The target is the GGDEF domain-containing protein from Alteromonas, possibly just one domain of it.

Target sequence: MKKALKSDSTSCVALLDVDNFKKINDRYGHLVGDEVLTTLTRTIQKRIRKSDKLCRYGGEEFLIYFSDTDQQSAKRILDELNASLPRRKLWSGTDQKFSVSFSSGLLDVNGETNLDTIIKACDDLLYKAKREGRARVAAFSF

Starting binder, a 65-residue minibinder: SRPAQRSLEIQFAFLITAREYEVFGKKEEAKKELKEQVEDFSKEEIEALKKLFEKEGLEEFANLI

Modelled complex:
């Protein structure tokens, strides 16, 4: 199981999923949903470095590679991103303000070379984050 | 480890391109993103990425780089 590992070259991968995205689309329509995704994309791109990678993995899922970034730092970045999303924003095409958040599974890759294996582990952690209340990071280090 | 990071970065470049094209249907955006992703790749990294595209039947993208 989990071991406390100290890596001399640490990178992390996170899988993010917008909380309650289906509800947002169902209640407010696809244009609002698209605006939420565009806002999240821009917010992430603004915060990460040129050496980091951002992939829109699915309709409401984002995958981030944090190059040369330890898990504590990556978690801090993800928490900052969540906090920076507009609280009670009046989104285009709605008459009500609402907050947007995301949940994340975060993994210290620590020498693992297979991206599919990493993504599966992040997905398990993402599921845990959602079950524990959403709007948070569930993290694991090999 | 540096070999593991290089391997993952190549896989990420492939994944970004493949998702943009296959999942979102955005071929021209996928080509643009690919060029940006590989700007600082070595010749060896480019060859590894080309092999991934060829293996997955995405020769159009392999030929682009």
């Amino acid at each position: 199981m989990k071991k406390a590992l100290k890596s001399d070259s640490t990178s992390c991968v996170a899988l993010l999923d917008v909380d309650n995205f289906k509800k947002i689309n169902d209640r407010y329509g696809h244009l609002v949903g698209d605006e939420v995704l565009t806002t999240l994309t821009r917010t992430i791109q603004k915060r990460i470095r040129k050496s980091d990678k951002l992939c829109r993995y699915g309709g409401e899922e984002f995958l981030i590679y944090f190059s040369d970034t330890d898990q504590q730092s990556a978690k801090r970045i993800l928490d900052e991103l969540n906090a920076s999303l507009p609280r009670r924003k009046l989104w285009s095409g709605t008459d009500q303000k609402f907050s947007v958040s995301f949940s994340s599974g975060l993994l210290d890759v620590n020498g693992e070379t297979n991206l599919d294996t990493i993504i599966k582990a992040c997905d398990d952690l993402l599921y845990k984050a959602k079950r524990e209340g959403r709007a948070r990071v569930a993290a694991f280090s090999f | 480890s540096r070999p593991a990071q290089r391997s993952l970065e190549i896989q990420f470049a492939f994944l970004i391109t493949a998702r943009e094209y296959e999942v979102f249907g955005k071929k021209e955006e996928a080509k643009k993103e690919l060029k940006e992703q590989v700007e600082d790749f070595s010749k060896e990294e480019i060859e590894a990425l080309k092999k991934l595209f060829e293996k997955e039947g995405l020769e159009e993208f392999a030929n682009l780089i």

Every structure and every outcome in this talk is a model's computed opinion, not something measured at the bench.

## Design 1: F12→W

The first swap is F12→W, on the binder's first helix. Predicted binding to the target after F12→W: reduced, tentatively. In the starting design, F12 sits against the target's V13, K53, L63, Y65 and L115. W12 keeps most of that group, drops V13, and adds L54, C55 and I64. Elsewhere, the binder's E9 loses Y65 and I16 loses L54. A likely reason is size: the larger indole seems to gain its contacts at its neighbors' expense. The incumbent keeps F12.

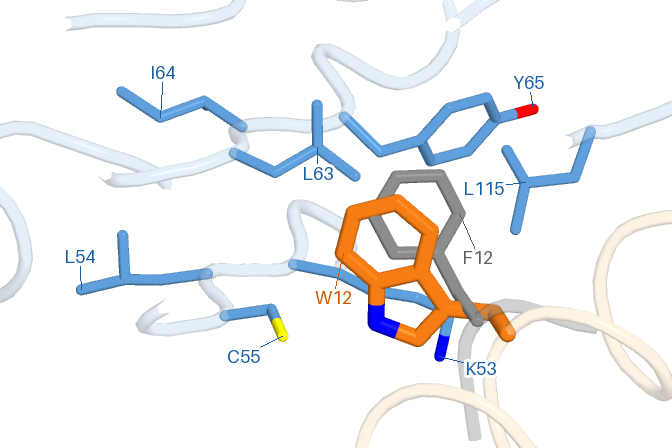
Binder F12→W in close-up, old side chain gray and new one orange, with target residues K53, L54, C55, L63, I64, Y65 and L115 in blue. These views use one predicted model apiece and draw its polar contacts as dashes; the text follows the consensus of the predictions, so the two can differ.

## Design 2: Q5→K

Next is Q5→K, near the start of the same helix. It seems, on the prediction, that the Q5→K variant binds the target about as strongly as the incumbent. Q5 hydrogen-bonds to the target's S9, S11 and D68. K5 trades these for a hydrogen bond to S67 and a salt bridge with D68. Perhaps the new charge pairing roughly pays for the lost hydrogen bonds. A tie changes nothing, so Q5 stays.

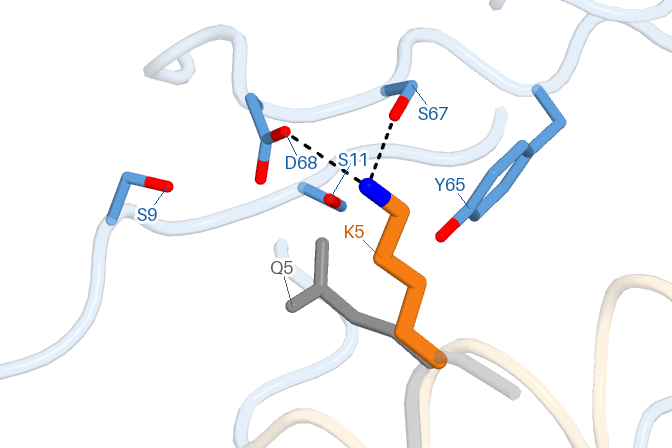
Binder Q5→K, with target residues S9, S11, Y65, S67 and D68.

## Design 3: Q37→W

Now we move to helix 2, with Q37→W. Against the incumbent, Q37→W is predicted to leave the binder a far poorer one. Q37 makes a hydrogen bond to the target's K53. W37 still lies against K53, but that hydrogen bond is gone, and the binder's I16 loses its contact with L54. The inference is about polarity: tryptophan's bulk does not stand in for the amide that glutamine offers here. Q37 stays.

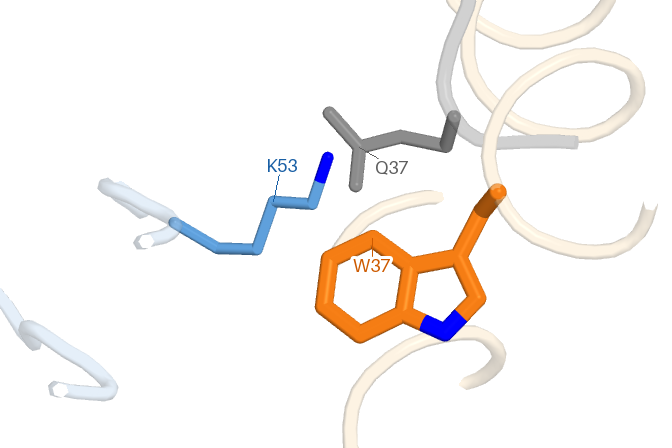
Binder Q37→W, with target residue K53.

## Design 4: A4→G

This swap trims a single methyl group: A4→G, at the start of helix 1. Predicted binding to the target after A4→G: unchanged, tentatively. A4 rests on the target's G111. G4 leaves that spot and has only a marginal contact with T113, while the binder's Q5 picks up a hydrogen bond to Y65. Alanine's side chain is so small that there is probably little to lose. The incumbent keeps A4.

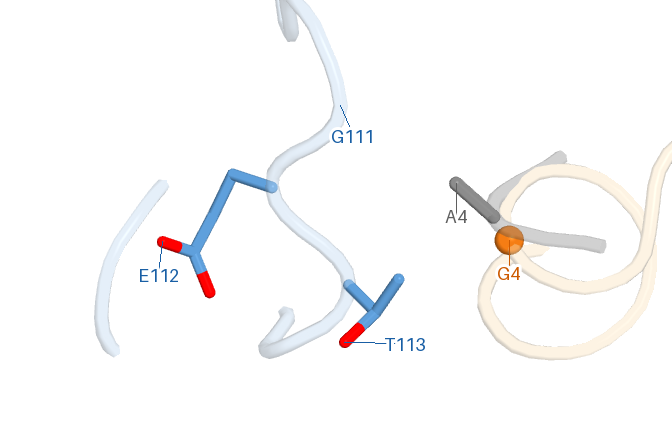
Binder A4→G, with target residues G111, E112 and T113.

## Design 5: F24→G

At the far end of helix 1, the swap is F24→G. It seems that the F24→G variant is predicted to bind the target less strongly than the incumbent. F24 covers the target's R56, G58 and G59; G24 has no lasting contact with the target at all. The binder's Q5 also shifts, gaining a hydrogen bond to S67 but losing those to S11 and D68. The simplest inference is that removing the whole side chain gives up useful nonpolar contact. F24 stays.

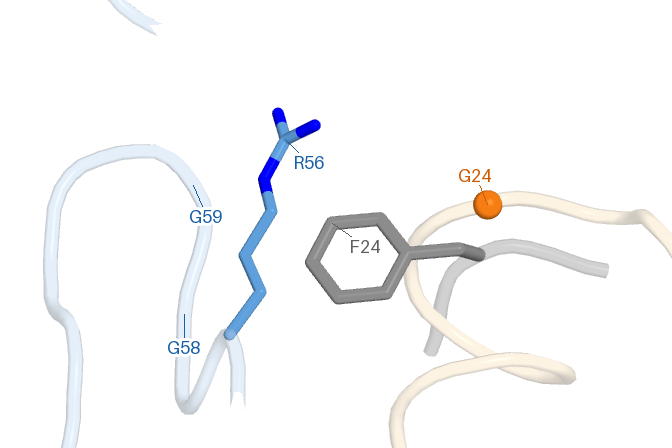
Binder F24→G, with target residues R56, G58 and G59.

## Design 6: F12→Y

Back to position 12, this time with F12→Y. Against the incumbent, F12→Y is predicted to leave a much poorer binder. On paper, Y12 looks well connected: its side chain hydrogen-bonds to the backbone of the target's K53, C55 and L63, and it still packs against K53, L63, Y65 and L115, with C55 added. V13 drops out. Nearby, the binder's L8 gains N114 and I16 loses L54. One possible reason is that a polar hydroxyl is costly to bury in a largely nonpolar spot, even with hydrogen bonds. The contact list alone would not have told us this. F12 remains.

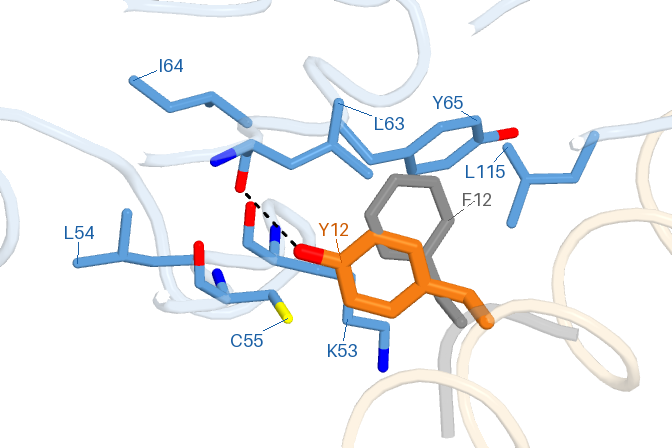
Binder F12→Y, with target residues K53, L54, C55, L63, I64, Y65 and L115.

## Design 7: F24→P

Position 24 again, now F24→P. Predicted binding to the target after F24→P: reduced, tentatively. The contacts that F24 makes with the target's R56, G58 and G59 all vanish, and P24 finds no stable replacement. Proline is smaller than phenylalanine and fits poorly within helices, so either property could contribute. The incumbent still carries F24.

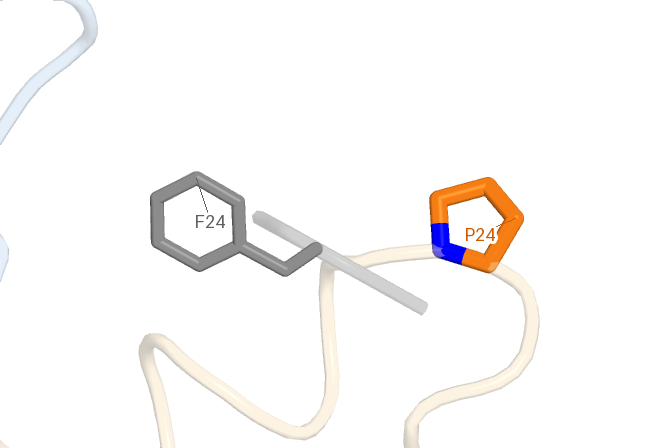
Binder F24→P, with the old binder laid onto the new pose; no target residue is close enough to be drawn.

## Design 8: E45→D

Here is a conservative swap on helix 3: E45→D. It seems that the E45→D variant is predicted to bind the target about as strongly as the incumbent. Neither E45 nor D45 has a steady contact with the target, and the negative charge is kept. With the same charge and no partner across the interface, little change is reasonable. E45 stays.

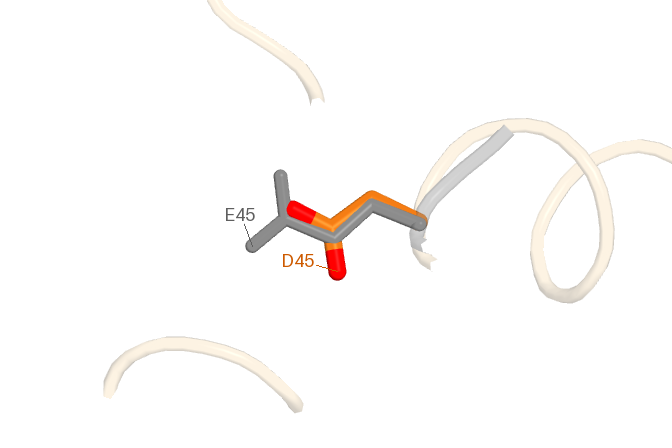
Binder E45→D, a position with no target residue close enough to be drawn.

## Design 9: F41→H

F41→H changes a loop residue that does not reach the target. Against the incumbent, F41→H is predicted to leave the binder a poorer one. H41 does not reach the target either, yet contacts move elsewhere. The binder's L8 gains N114, E9 gains K53 and F12 gains C55; meanwhile R19 no longer packs on Y57, and F24 loses R56 and G58. Histidine is more polar than phenylalanine, so it may support the binder's own fold less well, but the contacts cannot confirm that. F41 stays.

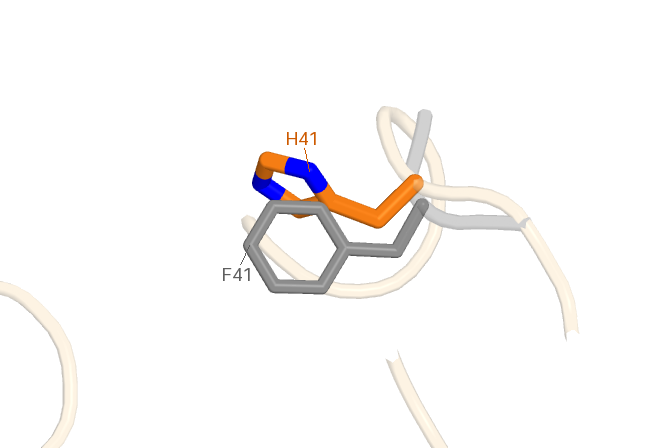
Binder F41→H, with the old binder laid onto the new pose; no target residue is close enough to be drawn.

## Design 10: F12→M

Position 12 returns with F12→M. Predicted binding to the target after F12→M: improved, tentatively. M12 keeps the target's K53, L63, Y65 and L115, and gives up only V13. So the list of contacts gets shorter while the prediction gets better. Methionine is nonpolar like phenylalanine but more flexible, which may let it settle more comfortably among these residues. This swap is carried forward: the incumbent now has M12.

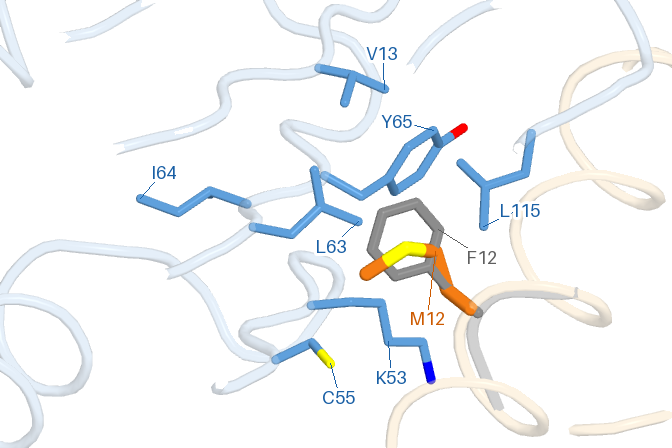
Binder F12→M, with target residues V13, K53, C55, L63, I64, Y65 and L115.

## Design 11: F24→Y

On the M12 background, the swap is F24→Y. It seems that the F24→Y variant is predicted to bind the target less strongly than the incumbent. F24 now packs on the target's R56 and G58; Y24 keeps only a faint touch on R56. There are gains elsewhere: the binder's E9 hydrogen-bonds to S67, and its E39 forms a salt bridge with K50. Those polar gains evidently do not rescue the prediction. The added hydroxyl may suit this nonpolar packing poorly. F24 stays.

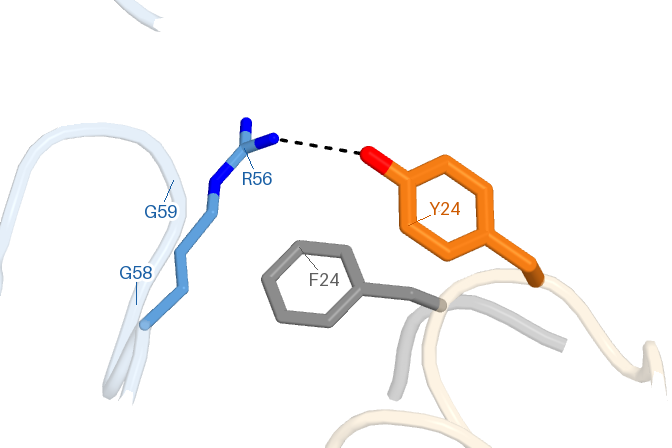
Binder F24→Y, with target residues R56, G58 and G59.

## Design 12: M12→K

Next, M12→K puts a charge at position 12. Against the incumbent, M12→K is predicted to leave a far poorer binder. M12 packs on the target's K53, L63, Y65 and L115. With K12, the model cannot settle on a trustworthy placement, so there are no new contacts to interpret. A positive charge among nonpolar side chains, and close to the target's own K53, is a plausible cause. M12 stays.

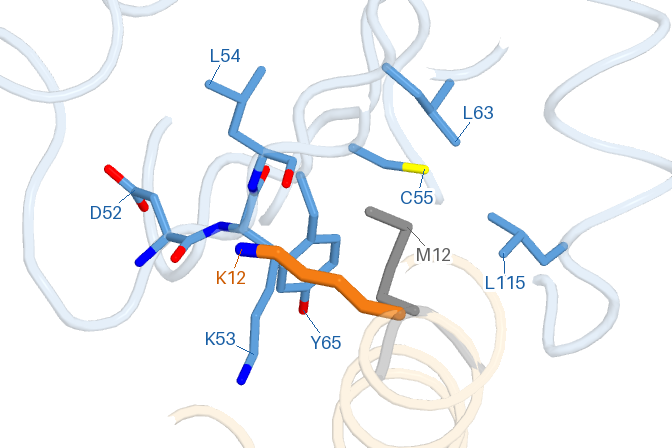
Binder M12→K, with the variant laid onto the earlier design's pose and target residues D52, K53, L54, C55, L63, Y65 and L115.

## Design 13: Q37→N

Q37→N keeps the amide but shortens the side chain by one carbon. Predicted binding to the target after Q37→N: sharply reduced, tentatively. In the incumbent, Q37 reaches the target's K53 through hydrogen bonds from both its side chain and its backbone. In the variant the whole binder moves, leaving N37 grazing the target's K2 and L5, and the binder's F24 loses R56 and G58. The shorter reach may be what fails, though the shift makes cause and effect hard to separate. Q37 stays.

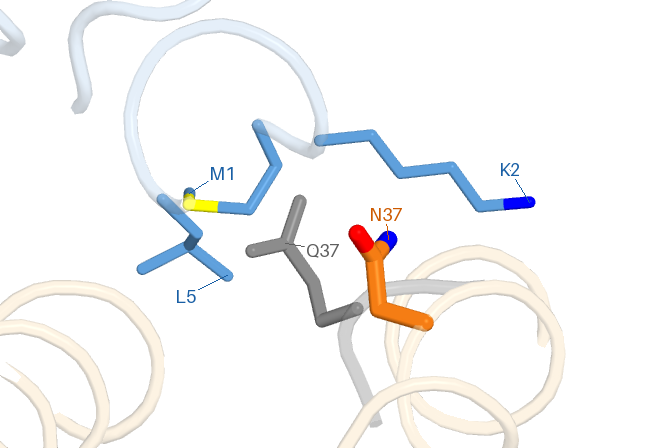
Binder Q37→N, with the old binder laid onto the new pose and target residues M1, K2 and L5.

## Design 14: F24→L

F24→L exchanges an aromatic side chain for a smaller nonpolar one. It seems that the F24→L variant is predicted to bind the target about as strongly as the incumbent. L24 holds on to the target's R56 and lets go of G58. Nonpolar bulk against R56 may be enough here, with no need for a ring. As a tie, it is not adopted, and F24 stays.

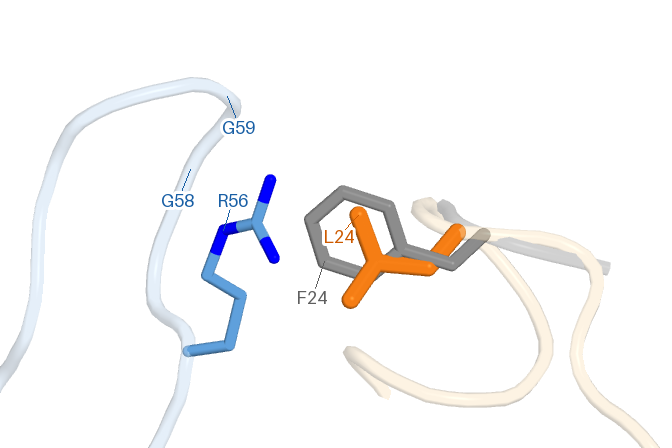
Binder F24→L, with target residues R56, G58 and G59.

## Design 15: R2→K

At the binder's N-terminal end, the swap is R2→K. Against the incumbent, R2→K is predicted to leave the binder essentially unchanged. Neither side chain holds a steady contact with the target, and both are positively charged, so a flat result makes sense. R2 stays.

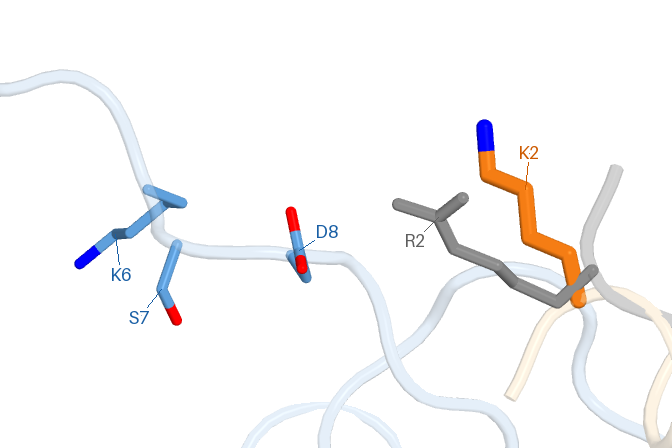
Binder R2→K, with target residues K6, S7 and D8.

## Design 16: F24→E

F24→E places a negative charge at position 24. Predicted binding to the target after F24→E: sharply reduced, tentatively. With arginine R56 on the target nearby, one might hope for a salt bridge, but none appears: E24 has no steady contact, and both R56 and G58 are lost. The binder's L8 gains N114 and E9 gains K53, without compensating. A charged side chain seems a poor substitute for nonpolar packing here. F24 stays.

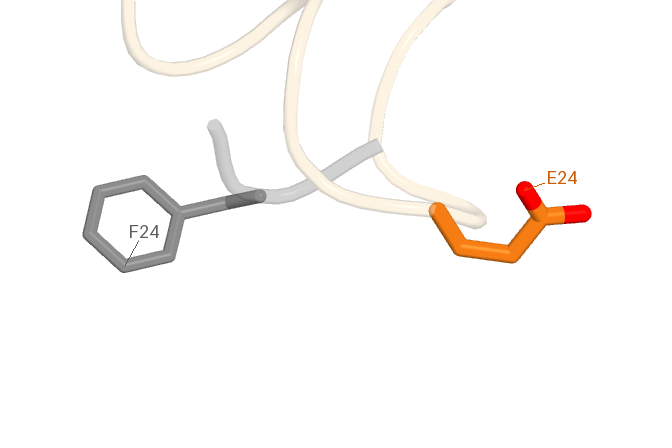
Binder F24→E, with the old binder laid onto the new pose; no target residue is close enough to be drawn.

## Design 17: Q11→L

Q11→L, mid-helix, swaps an amide for a nonpolar side chain of similar size. It seems that the Q11→L variant is predicted to bind the target far less strongly than the incumbent. Q11's side chain hydrogen-bonds to the backbone of the target's T113 and L115, and also packs on L115. L11 keeps the packing and loses both hydrogen bonds. Since no other contact change is seen, those lost bonds are the likely reason. Q11 stays.

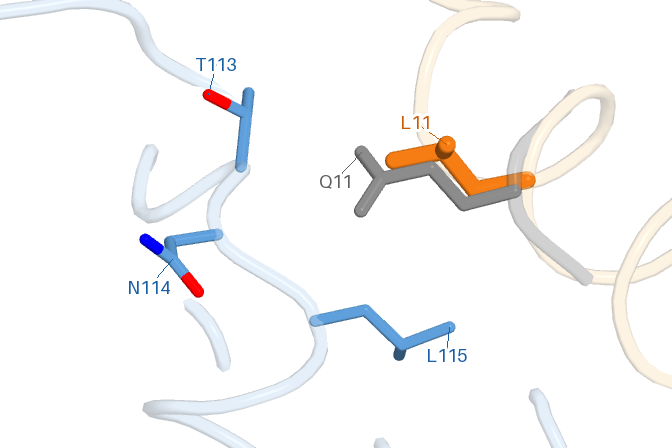
Binder Q11→L, with target residues T113, N114 and L115.

## Design 18: R2→N

Position 2 again, with R2→N. Against the incumbent, R2→N is predicted to leave an unchanged binder. N2 just grazes the target's S9, where R2 had no steady contact, and the binder's E9 gains a hydrogen bond to Y65. Even losing the positive charge makes no visible difference, which suggests that this end matters little. R2 stays.

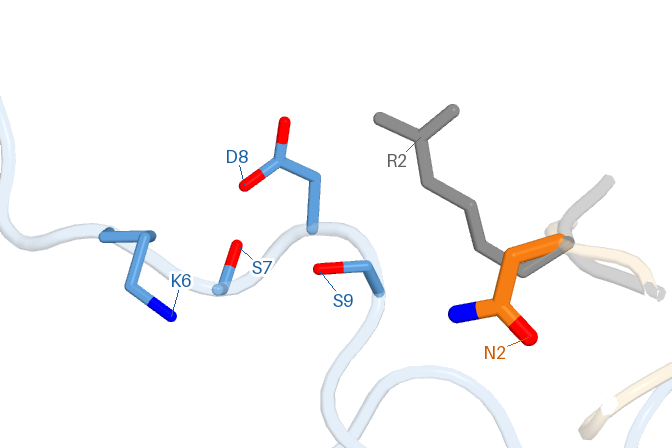
Binder R2→N, with target residues K6, S7, D8 and S9.

## Design 19: T17→V

T17→V is a swap on helix 1 at a residue that does not touch the target. Predicted binding to the target after T17→V: improved, tentatively. V17 makes no steady contact either; the one gain is the binder's E9 packing on K53. Valine is close to threonine in size but lacks the hydroxyl, so it may sit better within the binder itself. That is a guess, as the contacts say little. The swap is carried forward.

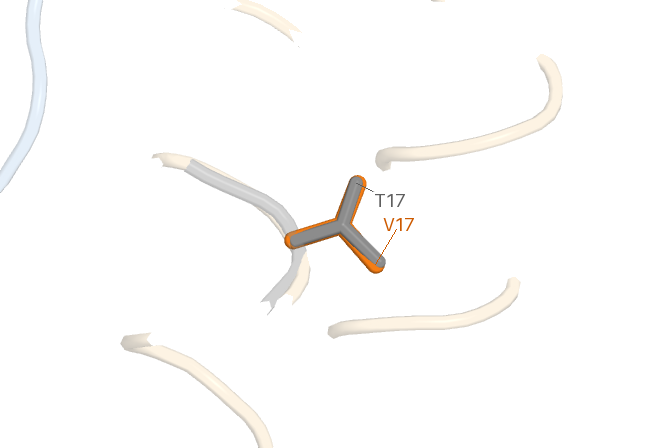
Binder T17→V, a position with no target residue close enough to be drawn.

## Where this leaves us

The overall best is this last design, carrying F12→M and T17→V, and it is predicted to be a far better binder than the starting one.

Final binder: SRPAQRSLEIQMAFLIVAREYEVFGKKEEAKKELKEQVEDFSKEEIEALKKLFEKEGLEEFANLI

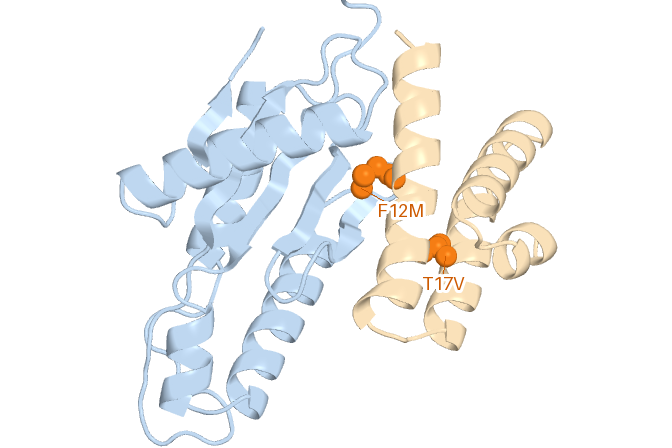
The whole final complex, target pale blue and binder pale orange, with the side chains changed from the start, M12 and V17, as orange spheres.

## What this target wants from a binder

The predictions favor a helix laid across the target's strand residues K53 to R56, L63 and Y65, and reaching T113 and L115. At position 12, they favor a flexible, nonpolar side chain: methionine beats phenylalanine, while tryptophan, tyrosine and lysine all fall behind the incumbent of their day. Position 11 favors an amide that can hydrogen-bond to the backbone of T113 and L115; leucine's packing is not enough.

Position 37 favors glutamine, facing K53. Both a bulky aromatic and a shorter amide do far worse there, though the shorter one also shifts the pose. Position 24 favors nonpolar bulk near R56: phenylalanine and leucine tie, while glycine, proline, tyrosine and especially glutamate lose ground.

Position 5 accepts either glutamine or lysine near D68, and positions 2, 4 and 45 tolerate the small set of swaps tried. Positions 17 and 41 are reminders that residues away from the target can still move the prediction, for reasons the contacts leave open. The binder's L8, L15, I16 and R19 also line the final interface, but none was swapped, so their importance is only presumed.

Above all, the predictions warn against counting contacts: tyrosine at 12 adds hydrogen bonds and falls far behind, while methionine gives up a contact and moves ahead.